Fitting a nanobody to the strands and loops of a ferredoxin

How does a binder grip a surface that mixes greasy side chains, acidic groups and bare backbone? Nonpolar atoms gain from being covered, while polar atoms need new partners when they give up water. That is the problem at this site on the ferredoxin subunit of a non-heme iron oxygenase from a Chloroflexaceae bacterium.

Target sequence: MSPVRVASVADVPEGSAHTVEVNGHTIVIVHAGGAFYALDNTCSHADASLGEGEVDSDEMTIECPLHGSLFSLETGKPRTLPAYEPVATYPVTIENGELFVEYSD

Starting nanobody sequence: EVQLVESGGGLVEAGGSLRLSCVASGLTFSLSVMAWFRQVPGQEREFVSHIIWEVGDTYYADSVKGRFTISRDNAKNAMYLQMNELKPDDTAVYYCAAVRVVSGRLGGAEAYDFWGQGTQVTVSS

Folding the sequences together gives this model.
Amino acid sequence: MSPVRVASVADVPEGSAHTVEVNGHTIVIVHAGGAFYALDNTCSHADASLGEGEVDSDEMTIECPLHGSLFSLETGKPRTLPAYEPVATYPVTIENGELFVEYSD
Amino acid sequence: EVQLVESGGGLVEAGGSLRLSCVASGLTFSLSVMAWFRQVPGQEREFVSHIIWEVGDTYYADSVKGRFTISRDNAKNAMYLQMNELKPDDTAVYYCAAVRVVSGRLGGAEAYDFWGQGTQVTVSS
Repeated sequence: MSPVRVASVADVPEGSAHTVEVNGHTIVIVHAGGAFYALDNTCSHADASLGEGEVDSDEMTIECPLHGSLFSLETGKPRTLPAYEPVATYPVTIENGELFVEYSD
Repeated sequence: EVQLVESGGGLVEAGGSLRLSCVASGLTFSLSVMAWFRQVPGQEREFVSHIIWEVGDTYYADSVKGRFTISRDNAKNAMYLQMNELKPDDTAVYYCAAVRVVSGRLGGAEAYDFWGQGTQVTVSS
């Protein structure tokens, strides 16, 4: 199982989110706090794109744009209602200015 | 063998400036990230700043943001730390660190495979 190249580091500046599709599955890549995170893009509470939500680099969260639930970038766990189930997270690596995600179904 | 050599440390009065250098040699591969850490005796190494090598993106610990500037010279395989408005609390041994493949974890010392021997920075009041 090999890491999948998903984006260039240049495409995801600090404080931003970038959505990519890996084998038909949508993942959001977030650059915050000097690090990169990968999460399932679909909010666990509603059919909404986390990649369209606001990134908070101080709190290390991304906000679901539909209902405002805050998800931890590090763990995928919701910090606020109405979401109460986590989204999946994936390891991210950097090599030669490129971002890779270790994705397995 | 990869070697990182720091230089530029020394004694400086509070409010002064220093410029640290780190030169990498023995590279048979591209580095992904280089970083500065610092350590006060009896404490763990503290992250200061990193630069993502290929693209030049930088990140700073809150304690140094606005006062320190990290930069690089790709042709020389060199990284620099310009330290301005130095405070006695900045006194530490400063280490250069590097890694070929970065996990997506926060920039802790465990993420880095290569380390220099350190250079002492002392800020007097």

All structures and binding effects here are computed predictions, not measurements. Numbering runs sequentially along each chain, without an antibody scheme. Each step makes one swap in the current lead, initially the starting nanobody, which has no reliable bound pose.

The first step changes binder glutamate 54 to serine, in the CDR2 loop. Versus the starting design, this variant is probably the stronger binder, and it becomes the current lead. A credible pose emerges, with Ser54 grazing target Val9 and Gly97. Shedding length or negative charge may ease the approach to this partly acidic surface.

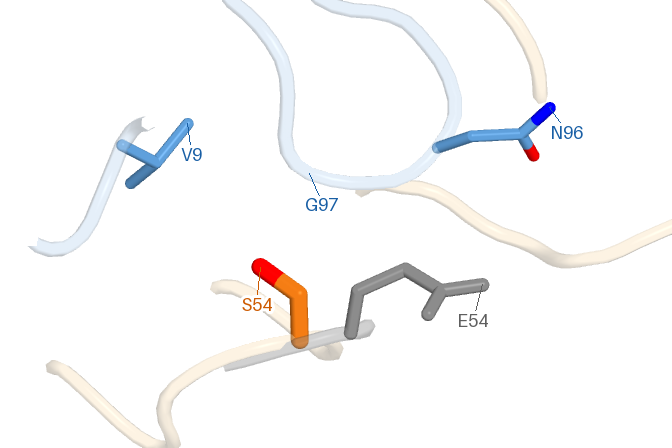
Glutamate 54 (gray) to serine (orange), with target Val9, Asn96 and Gly97 in blue. The close-ups each come from a single predicted structure, whose polar contacts are dashed; some don't hold up in repeat predictions, and the text doesn't count them.

With serine 32 to tyrosine, in the binder's CDR1, predicted affinity falls sharply. Ser32 lightly touches target Ile94, Glu95 and Asn96, whereas the tyrosine variant cannot be placed reliably. There may be no room for a ring.

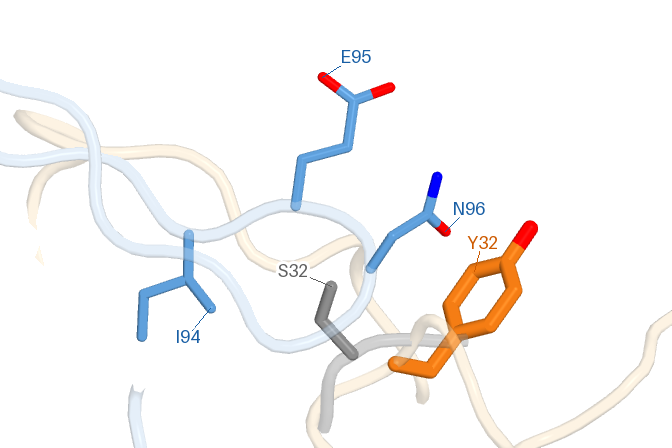
Serine 32 to tyrosine, overlaid on the earlier pose, with target Ile94, Glu95 and Asn96.

Swapping binder serine 54 to isoleucine greatly worsens modelled binding. The light contacts with target Val9 and Gly97 give way to an uncertain pose, suggesting that a branched, greasy side chain fits poorly here.

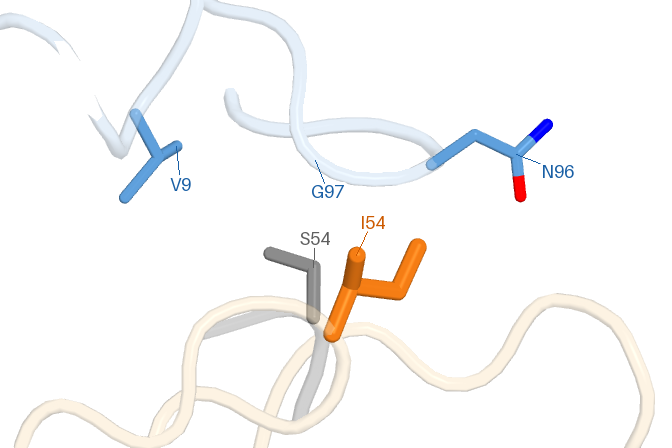
Serine 54 to isoleucine, with target Val9, Asn96 and Gly97.

Changing binder serine 32 to threonine seems to hurt predicted binding. Serine brushes target Ile94 through Asn96, but threonine leaves no dependable pose. Since the hydroxyl survives, the added methyl branch is the likely difficulty.

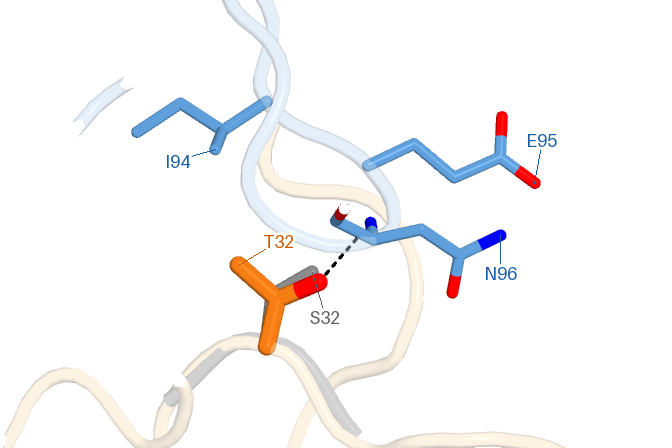
Serine 32 to threonine, beside target Ile94, Glu95 and Asn96.

Versus the current lead, the variant taking CDR1 serine 30 to alanine is probably an equally good binder. Either residue only skims target Asn96, so this hydroxyl appears to contribute little. The lead keeps Ser30.

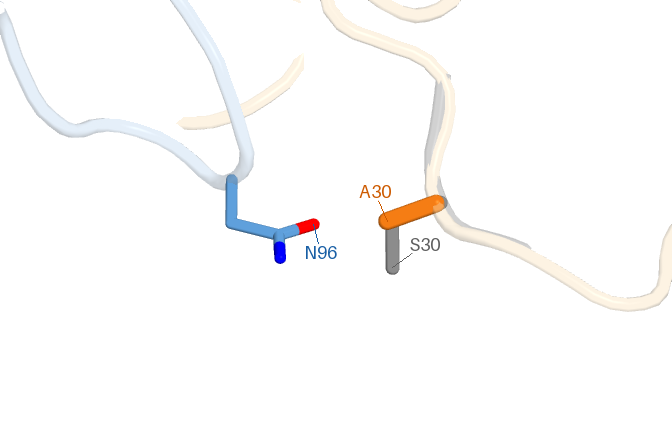
Serine 30 to alanine, beside target Asn96.

With binder tyrosine 59 to aspartate, in CDR2, computed affinity drops steeply. The ring lies against target Gly33 and Gly34, and the variant has no trustworthy pose. Glycines leave their backbone open to a flat ring, a cover that a short carboxylate probably cannot replace.

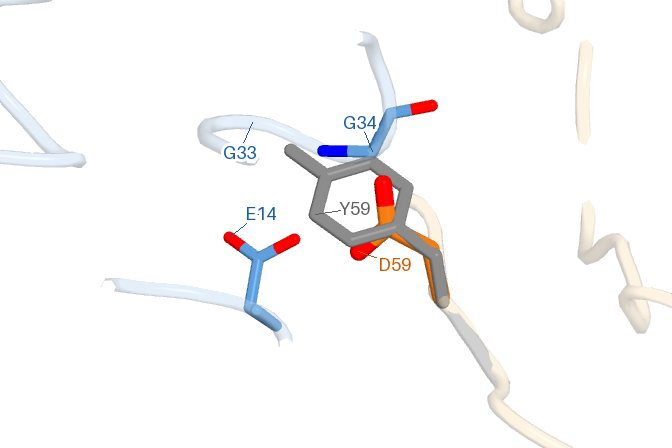
Tyrosine 59 to aspartate, overlaid on the earlier pose, with target Glu14, Gly33 and Gly34.

Predicted binding with the nanobody's tyrosine 59 changed to arginine worsens greatly. Again, a pose resting on target Gly33 and Gly34 becomes uncertain. Both charges fare badly, which points to loss of the aromatic ring as the shared cause.

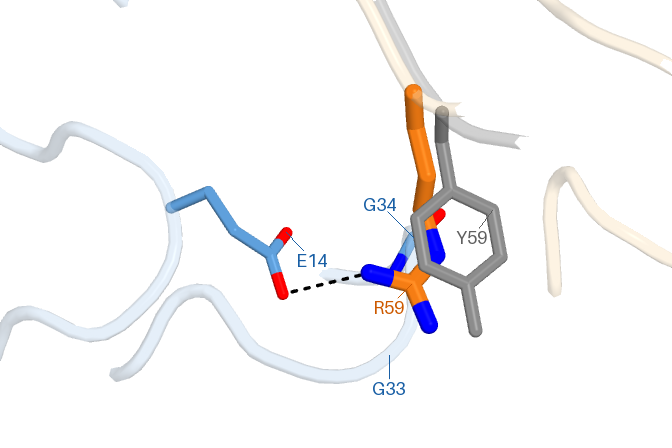
Tyrosine 59 to arginine, with target Glu14, Gly33 and Gly34.

In the binder's CDR3, valine 101 to tyrosine seems to hurt modelled binding badly. Valine rests against target Glu95, while tyrosine yields no convincing complex. The larger side chain may keep the loop from seating.

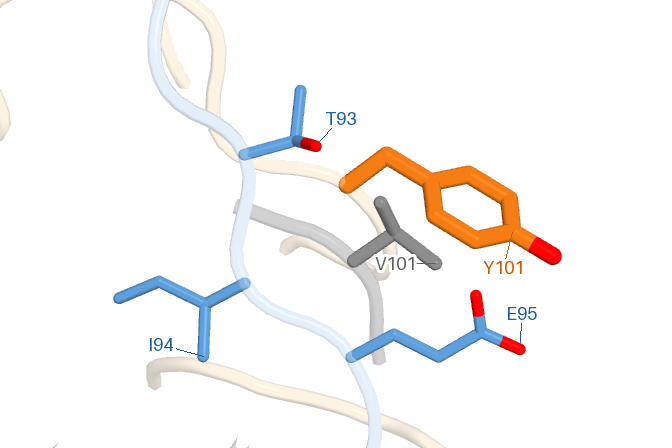
Valine 101 to tyrosine, with target Thr93, Ile94 and Glu95.

Swapping CDR3 valine 102 to alanine probably gives a stronger binder than the current lead, and the swap is carried forward. Both residues pack against target Ile94 and share a backbone-to-backbone hydrogen bond with it. The gains lie elsewhere: binder Ser32 now packs against Ile94, and binder Gly104 forms a backbone hydrogen bond with target Phe36. In this setting, alanine may let the loops settle a little differently.

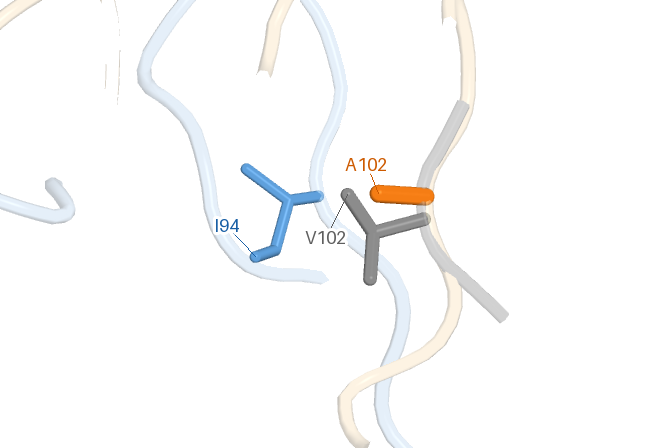
Valine 102 to alanine, beside target Ile94.

With binder leucine 106 to methionine, also in CDR3, predicted affinity rises, and this variant takes the lead. Leucine contacts target Ile94, while methionine reaches both Ile94 and Phe36, plausibly because its unbranched chain can bend to suit two hydrophobic partners. Binder Ser32 and Arg105 also gain hydrogen bonds to the backbones of target Ile94 and Glu74, respectively.

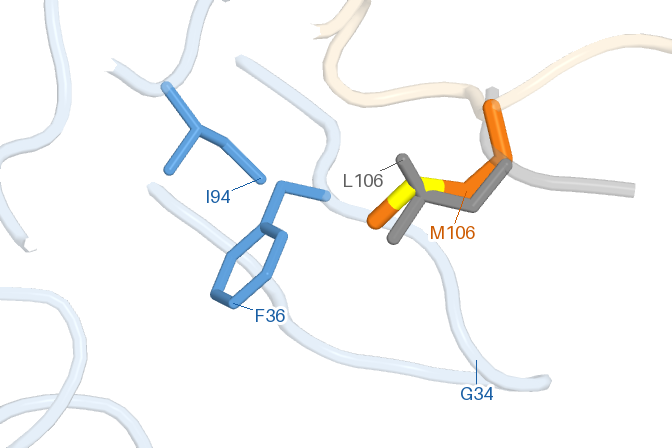
Leucine 106 to methionine, with target Gly34, Phe36 and Ile94.

Modelled binding worsens severely on changing binder serine 32 to valine. Serine sits against target Ile94 and hydrogen bonds to its backbone, whereas the valine variant has no reliable pose. Valine branches like threonine and also lacks the hydroxyl, so size and polarity probably both matter.

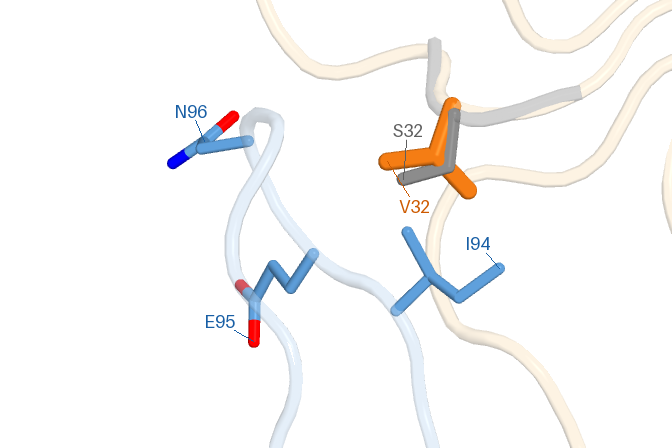
Serine 32 to valine, overlaid on the earlier pose, with target Ile94, Glu95 and Asn96.

Changing binder arginine 105 to glutamine, in CDR3, seems to do essentially nothing to predicted binding. Glutamine still lies against target Tyr37 but loses arginine's packing and hydrogen bond with target Glu74. Those Glu74 contacts therefore look dispensable, although the lead retains Arg105.

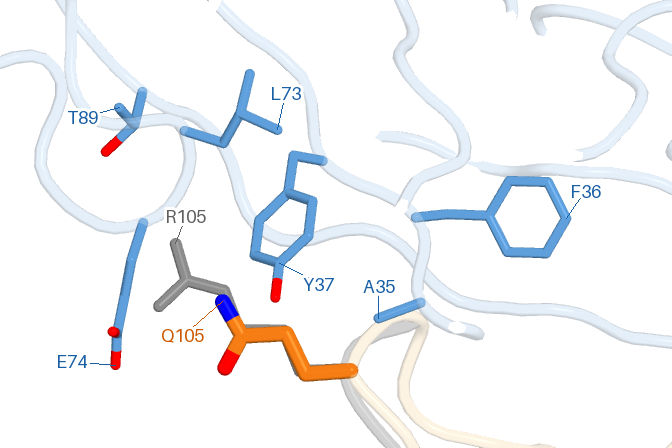
Arginine 105 to glutamine, with target residues including Tyr37, Leu73 and Glu74.

Versus the current lead, the variant taking CDR3 glycine 104 to tyrosine is probably a far weaker binder. Glycine makes backbone hydrogen bonds with target Phe36 and Val92, and with tyrosine the pose is in doubt. Such a close meeting of backbones likely leaves little space for a side chain.

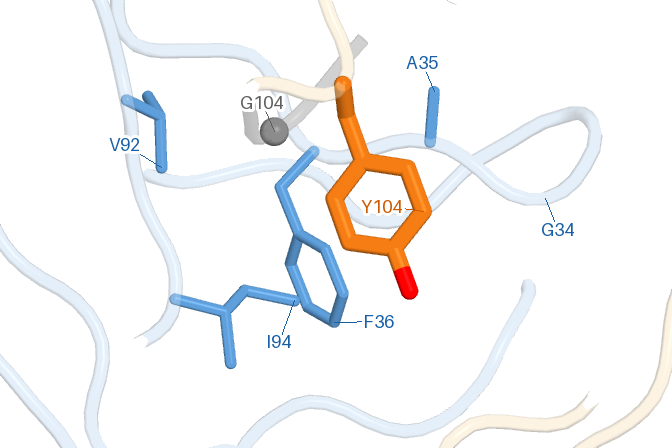
Glycine 104 to tyrosine, with target residues including Phe36, Val92 and Ile94.

With binder valine 101 to phenylalanine, expected affinity falls a long way. Valine now contacts target Thr93 and Glu95, but the ring keeps only Glu95. Binder Arg100 loses its salt bridge to Glu95, and binder Val55 leaves target Ala10, though binder Ser54 gains a hydrogen bond to the backbone of target Gly97. As with tyrosine at 101, bulk appears to disturb the wider fit.

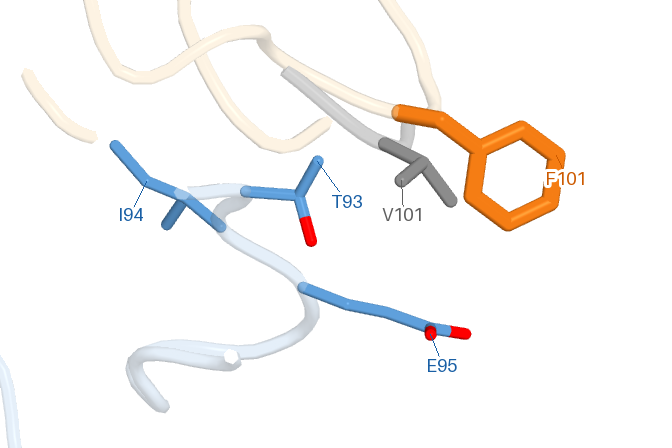
Valine 101 to phenylalanine, with target Thr93, Ile94 and Glu95.

Computed binding worsens when the swap is binder arginine 105 to proline. Arginine's hold on target Tyr37 and Glu74 shrinks to glancing contacts with Ala35 and Tyr37. Binder Gly104 loses both backbone hydrogen bonds, and binder Met106 parts from target Phe36. Proline's ring restricts the backbone, probably pulling these neighbours out of alignment.

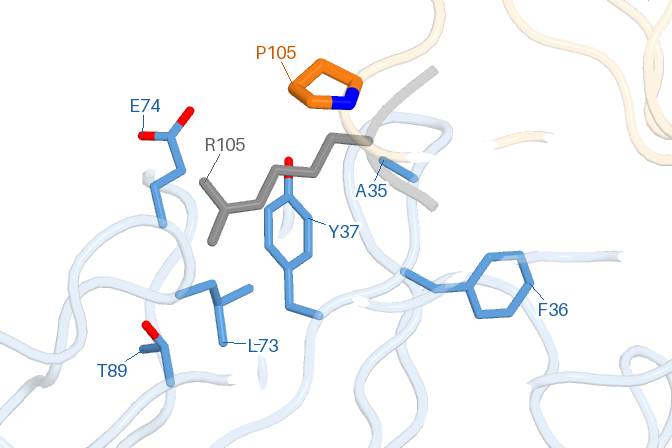
Arginine 105 to proline, with target residues including Ala35, Phe36, Tyr37 and Glu74.

Swapping binder methionine 106 to alanine seems to hurt greatly in the prediction. Methionine spans target Phe36 and Ile94, while the alanine variant finds no secure placement. A lone methyl group is presumably too short to cover this hydrophobic patch.

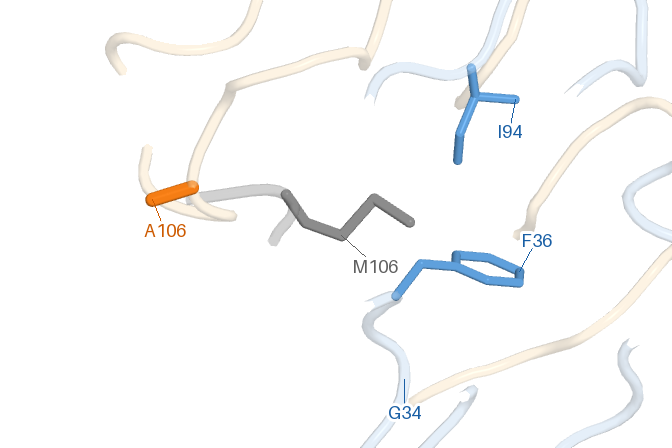
Methionine 106 to alanine, overlaid on the earlier pose, with target Gly34, Phe36 and Ile94.

Returning CDR3 alanine 102 to valine probably gives a binder as good as the current lead, which keeps alanine. The backbone hydrogen bond and packing with target Ile94 persist. Alanine's earlier advantage is not apparent with binder Met106 present, and the contacts do not explain why.

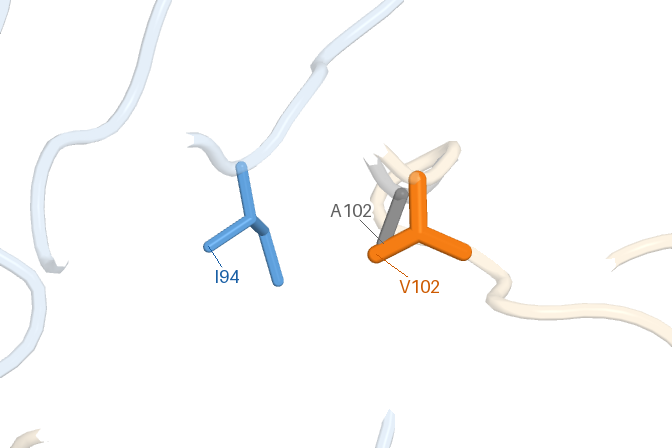
Alanine 102 to valine, beside target Ile94.

With binder serine 54 to tyrosine, predicted affinity falls. Serine only brushes target Val9 and Gly97, while tyrosine presses against Asn96 and Gly97, but binder Val55 loses its contact with target Ala10. The ring may gain its packing at its neighbour's expense.

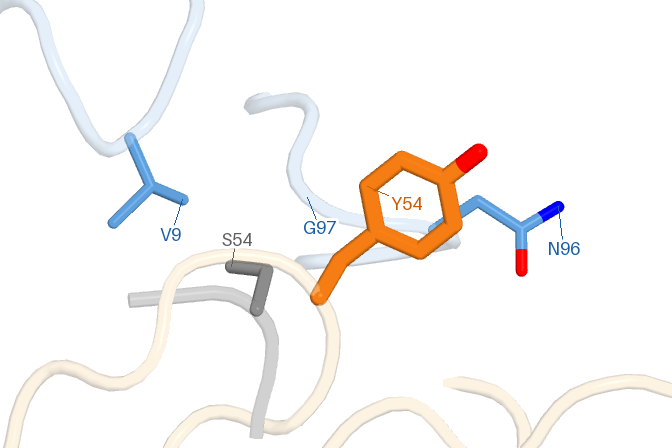
Serine 54 to tyrosine, with target Val9, Asn96 and Gly97.

Modelled binding worsens with binder alanine 102 to threonine. The backbone hydrogen bond with target Ile94 remains, but the packing goes, as do the hydrogen bonds from binder Ser32 to Ile94 and binder Arg105 to target Glu74. Because similarly shaped valine is tolerated, the likely problem is a hydroxyl beside a greasy side chain.

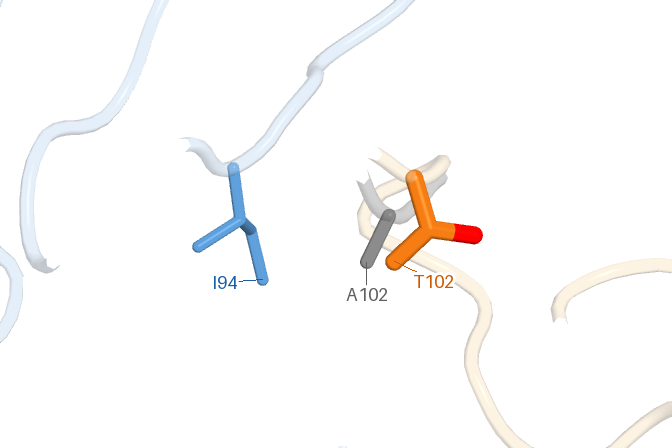
Alanine 102 to threonine, beside target Ile94.

The best design overall combines glutamate 54 to serine, valine 102 to alanine and leucine 106 to methionine. It is predicted to bind far better than the start, with moderate confidence in the modelled interface.

Final sequence: EVQLVESGGGLVEAGGSLRLSCVASGLTFSLSVMAWFRQVPGQEREFVSHIIWSVGDTYYADSVKGRFTISRDNAKNAMYLQMNELKPDDTAVYYCAAVRVASGRMGGAEAYDFWGQGTQVTVSS

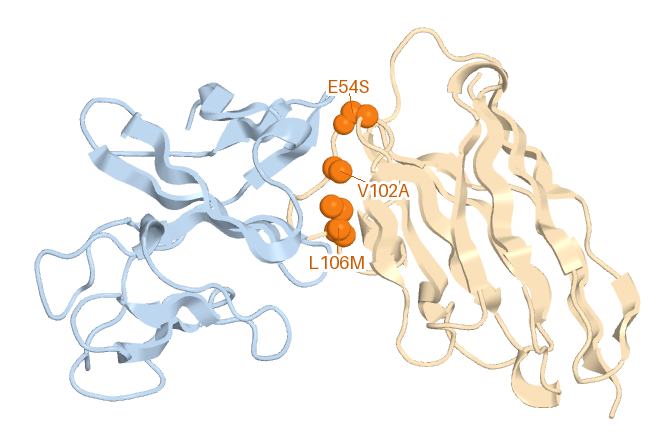
The final complex, with the target pale blue, the binder pale orange and side chains that differ from the start as orange spheres.

For this target, the predictions favor a CDR3 that pairs backbone with backbone: binder residue 102 with target Ile94, and binder Gly104 with target Phe36 and Val92. Around those bonds, the binder does best with compact valine at 101, nonpolar alanine or valine at 102, and methionine at 106 to cover target Phe36 and Ile94. Either arginine or glutamine serves at binder position 105, against target Tyr37.

In the other binder loops, the predictions favor small, polar serines at 32 and 54, and Tyr59 over the target's two glycines. Binder His50, Ile52 and Val55 add packing, and Arg100 pairs with target Glu95, though no swap tests these four. The binder changes to avoid, by these predictions, are branching or bulk at 32 and 54, glutamate at 54, charged replacements at 59, aromatic rings at 101 or 104, threonine at 102, proline at 105 and a very short side chain at 106.